The target is a STAS domain-containing protein from Amycolatopsis.

Target sequence: MASGPESVSGFEIEALRRAGAVVVRVAGEVDLAAVPWLRRFLARALADRPALLVVDLSGVEFLGIRAVSELVRARRAAGEATQVRVVAPGGASLRPLTLAGVTREVSVTATLAQALADR

Starting minibinder sequence: EEEEEEDEFRVAGLIPEDGRVTARVSGSSKRAPRRALRFLYDIAAAMGEPELAERLRLQLEAVSA

The predicted pose of the binder on its target:
């Protein structure tokens, strides 16, 4: 956590439903302790069989390798039933995805608006 | 408040600090507060958080009555 006390402390995750899409928004440091929560939020979102799942990483300050693996797992679990898109504006959110080759498996956009617009 | 106009429901994030996990359900809750509570309940149950799961289950029953 590099920010002052008004920033997200540790890890925050939320889900919201918008127009047939489920958005899972993640913020802070997605380290080993956060991975099980990320996995369960993604699995639960997919259980509703939305047309679109967006994983919004724009608030992420650290994205660990196991968290990246969970994004791939969710994409594969979605199959053809659910489109999966990831919002990763750059820096801490995008670099780990690029290094792991995840951008070849999931659609990545810079903003949530972009992810929701391509429907 | 602006989020109420766009969402059917919203589940607040969980913050795993100091071994304590907290959760909130927010948003309008106009159409489906039950959907939001069920979403979070299923996650809490899967994570093995029995106190949180029980609180959410009771809230689900209250809205379903």
């Amino acid at each position: 956590m590099a920010s002052g006390p008004e920033s997200v402390s540790g890890f925050e995750i939320e889900a919201l439903r918008r127009a047939g899409a489920v958005v899972v928004r993640v913020a802070g440091e997605v380290d080993l302790a956060a991975v099980p929560w990320l996995r369960r939020f993604l699995a639960r979102a997919l259980a509703d069989r939305p047309a679109l799942l967006v994983v919004d990483l724009s608030g992420v300050e650290f994205l660990g390798i196991r968290a990246v693996s969970e994004l791939v797992r969710a994409r594969r679990a979605a199959g053809e039933a659910t489109q999966v898109r990831v919002v990763a504006p750059g820096g801490a959110s995008l670099r780990p995805l690029t290094l792991a080759g995840v951008t070849r498996e999931v659609s990545v956009t810079a903003t949530l608006a972009q992810a929701l617009a391509d429907r | 408040e602006e989020e109420e106009e766009e969402d059917e429901f919203r589940v607040a994030g969980l913050i795993p600090e100091d071994g304590r996990v907290t959760a909130r359900v927010s948003g309008s809750s106009k159409r489906a507060p039950r959907r939001a509570l069920r979403f979070l309940y299923d996650i809490a149950a899967a994570m093995g958080e029995p106190e949180l799961a029980e609180r959410l289950r009771l809230q689900l029953e209250a809205v379903s009555a």

All structures here are computed, and each effect reflects how a prediction rates the interface rather than any measurement.

## Trial 1: Positions 11, 14, 16 and 49

The swaps V11->Q + L14->E + P16->M + E49->W lower predicted affinity relative to the starting design, which remains the baseline. Binder V11 and L14 lie in the first strand, pairing through their backbones with target A15 and I13, and L14 also rests against target W37 and F41. Polar replacements probably suit this nonpolar surface poorly, but the variant cannot be placed reliably, so its contacts are unknown.

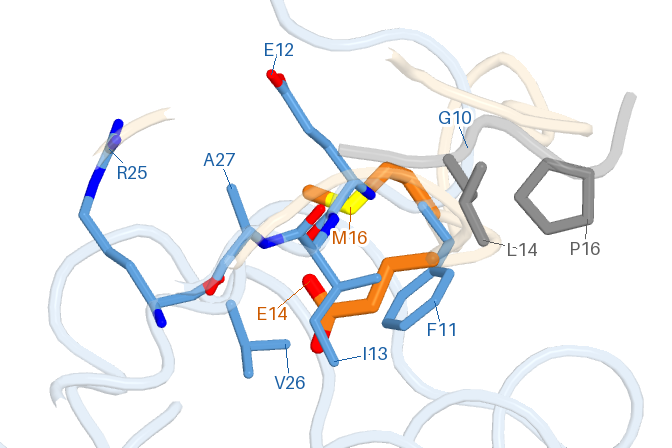
L14->E + P16->M laid onto the baseline pose near target F11, E12 and I13, with old side chains gray, new ones orange and target residues blue. Each close-up shows one of several predicted models, with close polar atoms joined by dashes; some don't hold up in repeat predictions, and the text doesn't count them.

## Trial 2: A loop and the first helix

With E17->S + V21->D + F39->L + M47->E, the design scores below the baseline and is set aside. In the baseline, binder V21, F39 and M47 cover a target helix around W37 and F41, while binder E17 hydrogen-bonds to target S9 and G10. The new binding position is uncertain, though burying two carboxylates beside a tryptophan would plausibly be costly.

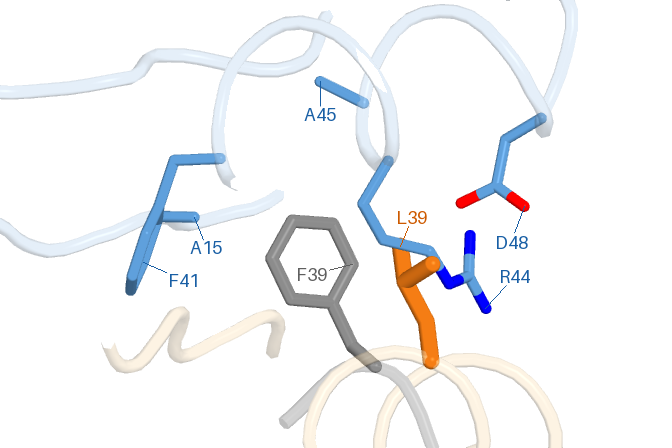
F39->L overlaid on the baseline pose, with target A15, F41, R44 and A45.

## Trial 3: Positions 6, 7, 9 and 47

The modelled interface deteriorates with E6->D + D7->N + F9->Y + M47->E, and no dependable pose emerges. The first three swaps are chemically mild, although binder F9 does contact target R17. The last again puts a charge where methionine lies against target P36, W37 and R40, making it a suspect without isolating it.

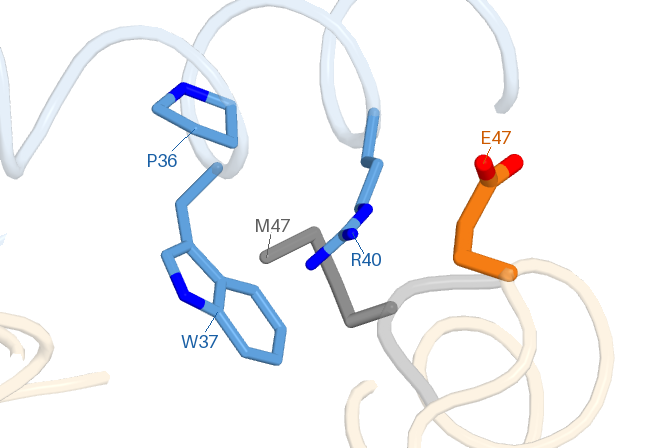
M47->E beside target P36, W37 and R40.

## Trial 4: Positions 10, 39 and 49

R10->H + F39->L + E49->D also scores below the baseline, still the starting design. There, binder R10 forms a salt bridge with target E14, binder F39 spans target A15 and F41, and binder E49 leans on target W37. Shorter side chains may fail to reach these partners, but the variant's placement is too uncertain to tell.

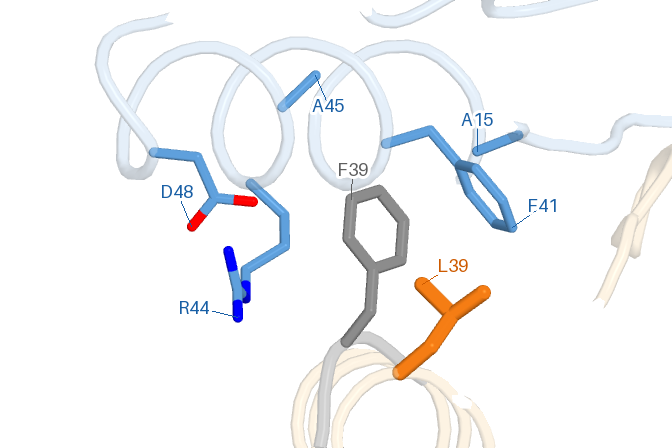
F39->L superimposed on the baseline pose among target A15, F41 and R44.

## Trial 5: Two smaller strand residues

Predicted affinity rises with R10->A + I15->V, and this becomes the baseline. Binder A10 gives up the salt bridge to target E14 but removes a positive charge from beside target R18 and R25. Binder V15 settles against target E12, whereas isoleucine only grazed S9 and F11. Relief of repulsion may contribute, yet backbone hydrogen bonds to target A15 and R17 disappear, so the contacts explain the gain only partly.

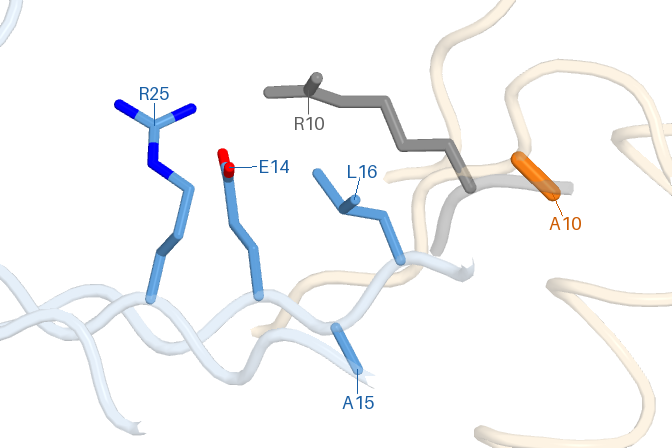
R10->A near target E14, L16 and R25.

## Trial 6: Positions 9, 13 and 65

F9->W + G13->A + A65->Q improves the modelled interface greatly, and all three swaps are kept. Where binder F9 touched target L16, W9 lies against A15 and R17 and restores the backbone bond to R17. Binder A13, unlike the loosely engaged glycine, bonds to the backbone of target I13 and contacts W37 and F41. Binder V11 regains its bond to target A15, while Q65 makes no lasting contact.

The larger ring and added methyl group probably help hold the two strands in register, though their contributions cannot be separated.

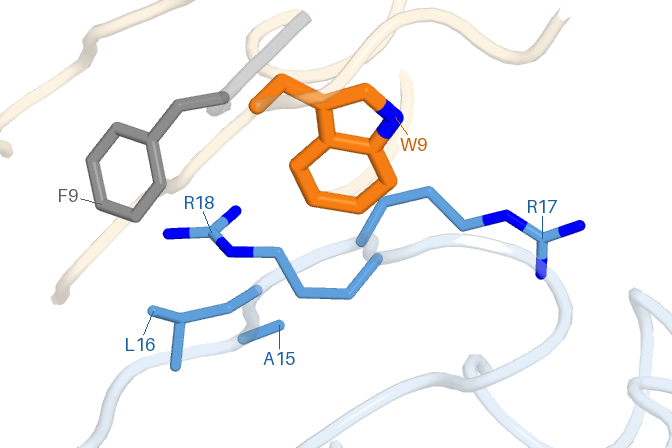
F9->W alongside target A15, L16 and R17.

## Trial 7: Charges along the strand

After E8->A + L14->R, predicted affinity falls and neither swap is kept. Binder R14 turns a simple contact with target E12 into a salt bridge. However, binder A8 largely loses the glutamate's contact with target R18, and binder A13 separates from target W37. A new salt bridge therefore does not guarantee a net gain.

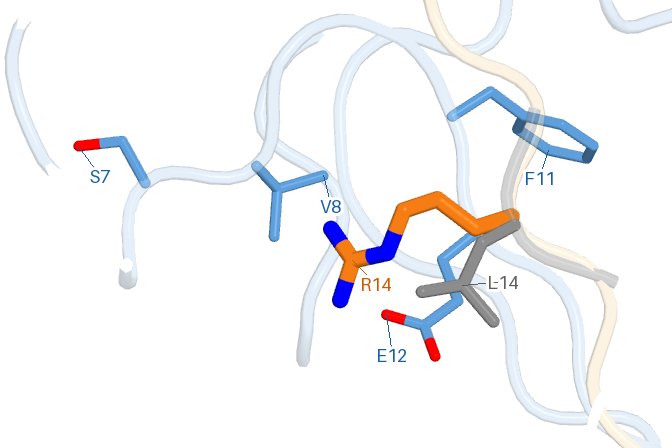
L14->R near target F11 and E12.

## Trial 8: Two loop glutamates

E4->D + E17->R scores level with the baseline, which stays. Binder position 4 has no stable partner with either residue. At position 17, arginine replaces repulsion from target E29 with a salt bridge but gives up hydrogen bonds to target S9, so the effects may cancel.

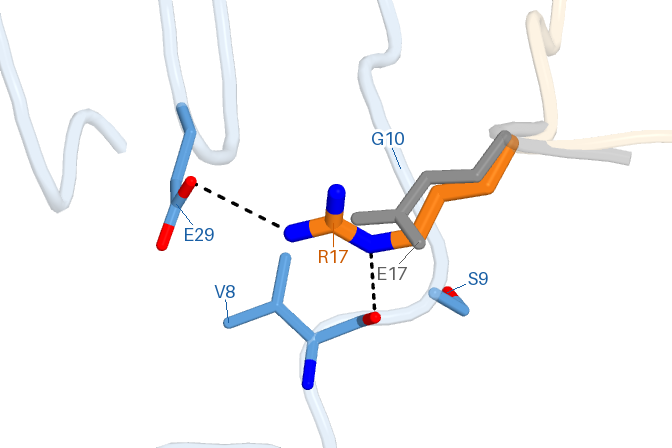
E17->R with target S9, G10 and E29.

## Trial 9: Two arginines and a methionine

Predicted affinity is essentially unchanged by L14->R + E17->R + L40->M, and the swaps are dropped. The arginines pair with target E12 and E29, and methionine touches target F41 as leucine did. Losing the bonds to target S9 and the contact between binder A13 and target W37 may offset the new charge pairs.

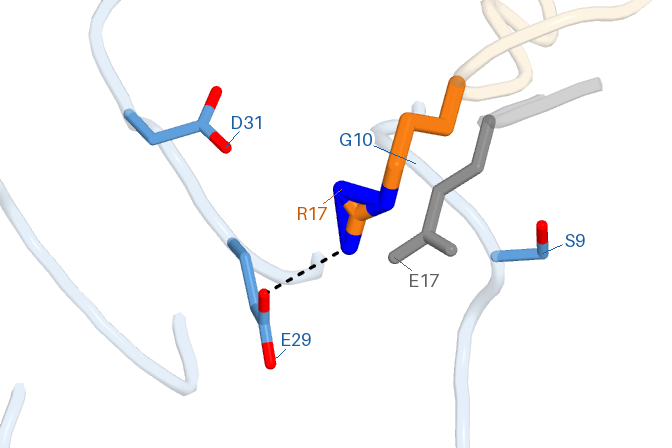
E17->R near target S9, E29 and D31.

## Trial 10: Positions 6, 7, 17 and 33

E6->D + D7->V + E17->R + P33->L scores above the baseline and replaces it. Binder position 6 loses a salt bridge to target R17, but V7 finds a nonpolar partner in target L16, and binder E8 gains a backbone bond to target R17. The binder's own R17 now reaches target E29 while retaining the backbone bond to S9. Binder L33 has no regular target contact. Since E17->R brought no gain in earlier combinations, the extended strand pairing is a plausible explanation.

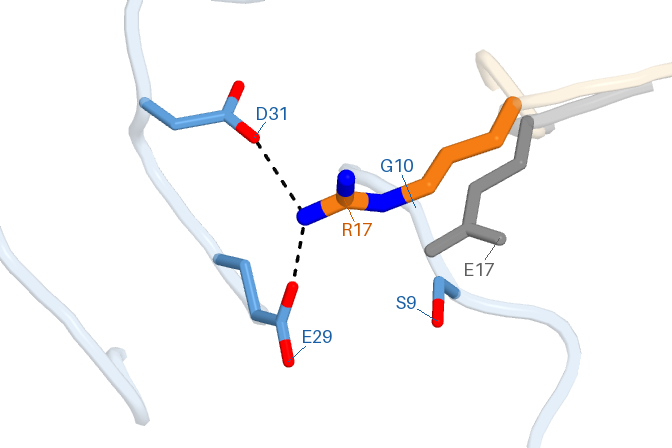
E17->R beside target S9, G10, E29 and D31.

## Trial 11: Two charge reversals

With E4->K + E8->R, the modelled interface deteriorates and the baseline stands. Binder position 4 loses a hydrogen bond to target R18, position 8 loses its backbone bond to target R17, and binder V7 leaves target L16. The two target arginines probably repel the added positive charges.

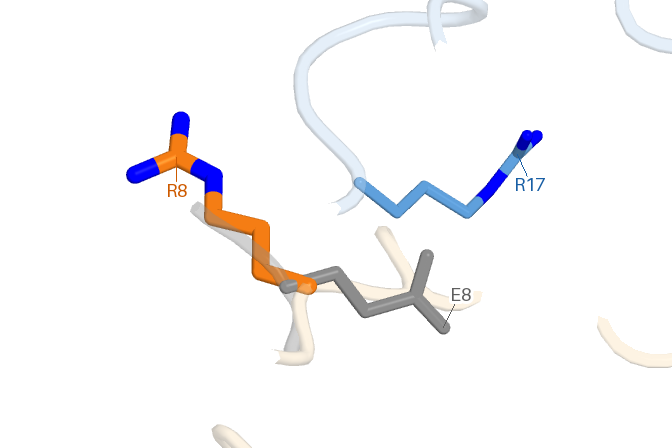
E8->R next to target R17.

## Trial 12: Positions 17, 42 and 43

R17->E + D42->E + I43->V leaves predicted affinity about the same and is not adopted. Binder E42 preserves the salt bridge to target R44, and V43 touches target W37, R40, F41 and R44 just as isoleucine did. Binder E17 forfeits the bridge to target E29 but contacts V8 and S9, suggesting that this bridge is dispensable.

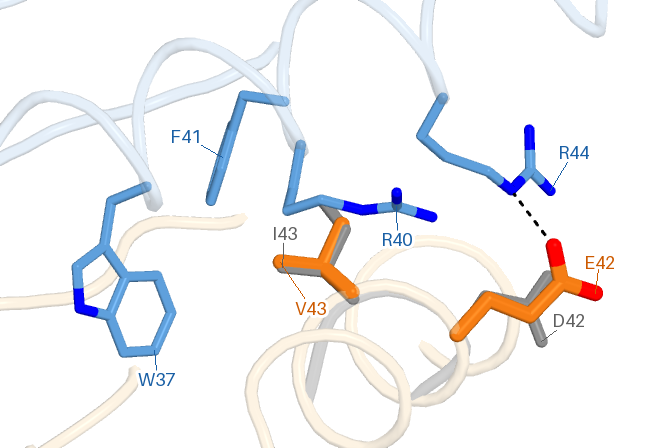
D42->E + I43->V facing target W37, R40, F41 and R44.

## Trial 13: Positions 1, 8 and 40

The design carrying E1->S + E8->A + L40->M roughly ties with the baseline, which is retained. Binder position 1 stays free, and M40 maintains contact with target F41. Binder A8 loses the backbone bond to target R17 at no evident cost, which suggests that added positive charge mattered more than this bond in trial 11.

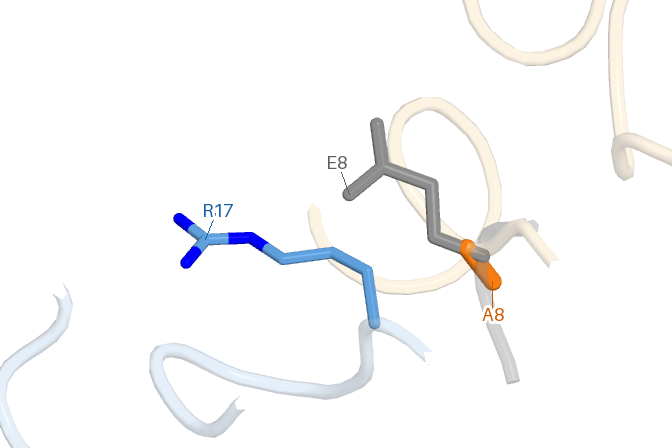
E8->A beside target R17.

## Trial 14: The terminus and second strand

E1->S + R24->V has little effect on predicted affinity, so the baseline holds. Valine removes the salt bridge from the binder's second strand to target E12, while binder R17 gains a hydrogen bond to the backbone of target S9. The bridge either contributes little or is compensated.

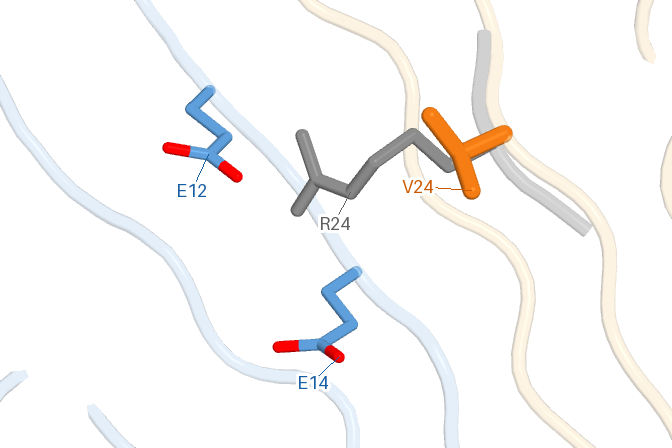
R24->V near target E12 and E14.

## Trial 15: A proline and a lysine

The modelled interface neither improves nor deteriorates appreciably with E5->P + A12->K, and both are left behind. Binder K12 keeps the contact with target E14 and adds a salt bridge to target E12, while P5 loses only a glancing contact. Neighboring binder A13 lifts away from target W37 and F41, perhaps cancelling the electrostatic benefit.

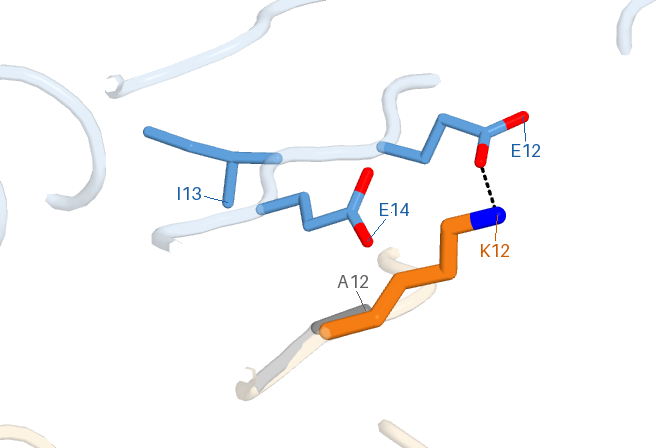
A12->K with target E12, I13 and E14.

## Trial 16: Positions 1, 10 and 46

E1->S + A10->L + A46->M scores on a par with the baseline and does not displace it. Binder L10 and M46 meet the same partners as the alanines, target L16 and R40 respectively. These sites appear to accept extra bulk without rewarding it.

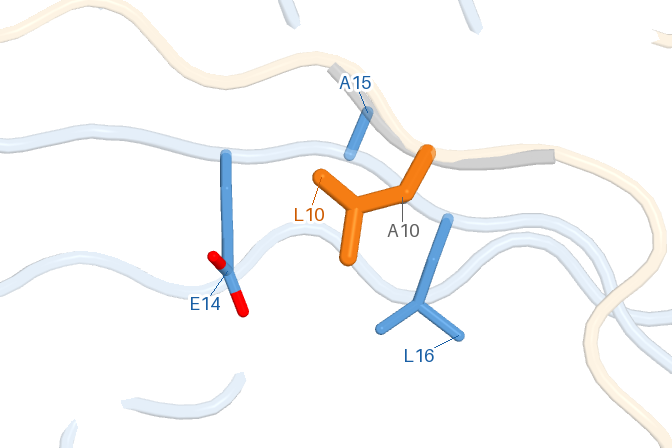
A10->L alongside target E14, A15 and L16.

## Trial 17: Positions 9 and 17

Predicted affinity falls sharply with W9->K + R17->Q, and the variant, which has no reliable pose, is discarded. Binder position 17 has already tolerated a charge reversal, so suspicion rests mainly on position 9. Lysine there would replace a broad ring lying on target A15 and R17 with a positive charge beside that arginine.

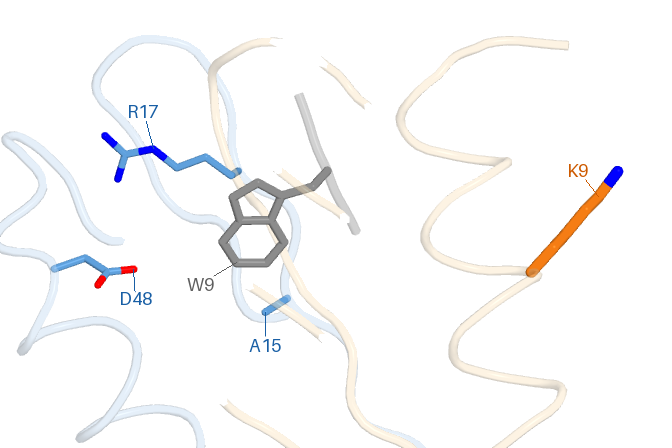
W9->K laid onto the baseline pose near target A15, R17 and D48.

## Trial 18: One face of the strand

W9->F + V11->I + A13->R scores far below the baseline and is rejected. The three binder positions lose their backbone bonds to target R17, A15 and I13. Binder R13 pairs with target E12 instead of lying against W37 and F41. Arginine is probably too large for the space alanine filled, although the other swaps may also disturb the pairing.

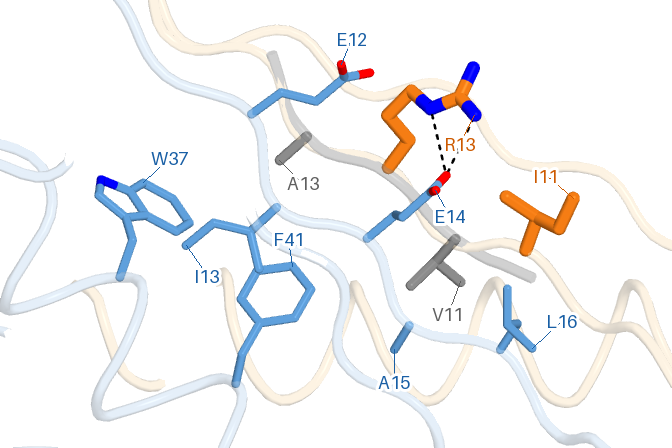
V11->I + A13->R among target E12, I13, A15, W37 and F41.

## Trial 19: Positions 8, 15, 38 and 49

Under E8->R + V15->E + R38->A + E49->D, the modelled interface deteriorates severely, and the baseline is kept. Binder V15 bonded to the backbone of target F11 and nestled against F11 and W37, whereas glutamate sits near the like-charged target E12. Binder R8 loses the bond to target R17, D49 leaves target W37, and A38 loses a marginal contact. The whole binder shifts, plausibly because a charge replaces a nonpolar anchor, though no swap is isolated.

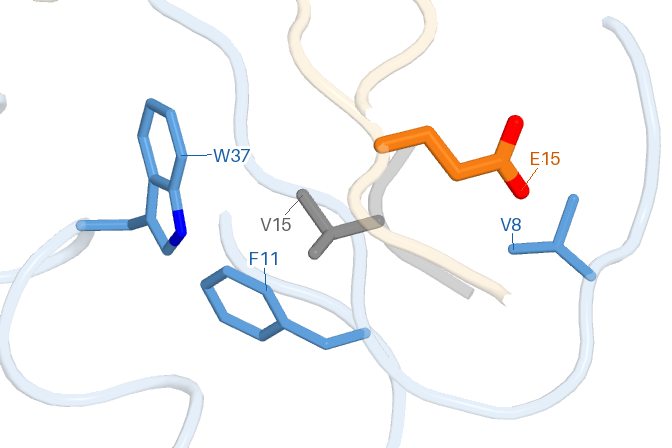
V15->E near target V8, F11 and W37.

## What the predictions favor

The best design comes from trial 10 and scores far above the start. It carries E6->D + D7->V + F9->W + R10->A + G13->A + I15->V + E17->R + P33->L + A65->Q.

Final sequence: EEEEEDVEWAVAALVPRDGRVTARVSGSSKRALRRALRFLYDIAAAMGEPELAERLRLQLEAVSQ

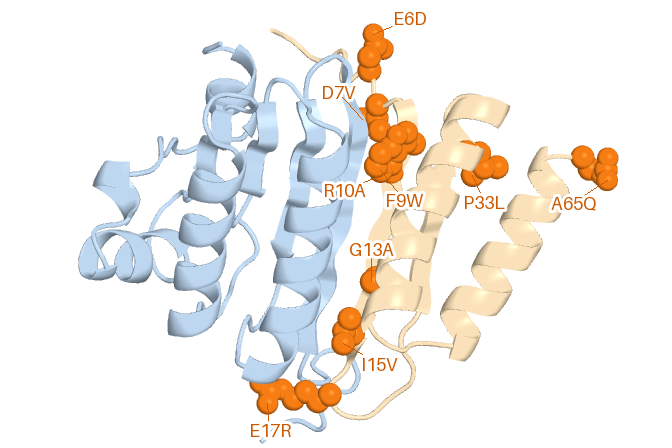
The final complex, with the target pale blue, the binder pale orange and side chains that differ from the start as orange spheres.

The predictions favor a binder strand whose backbone pairs with target F11, I13, A15 and R17. Its preferred side chains are tryptophan at binder position 9 and compact nonpolar residues at 11, 13 and 15, here valine, alanine and valine. These three join binder F39, I43 and M47 in covering target W37 and F41, with binder E49 at the rim and V7 against target L16. Because the swaps came in groups, these individual preferences remain inferences.

Designs are expected to fare better when they avoid charges at binder positions 9, 13, 15 and 47, and keep positive residues away from target R17 and R18. Extra salt bridges to target E12 or E29 bring no clear predicted benefit, so continuous strand pairing and nonpolar cover of the target's aromatic patch take priority.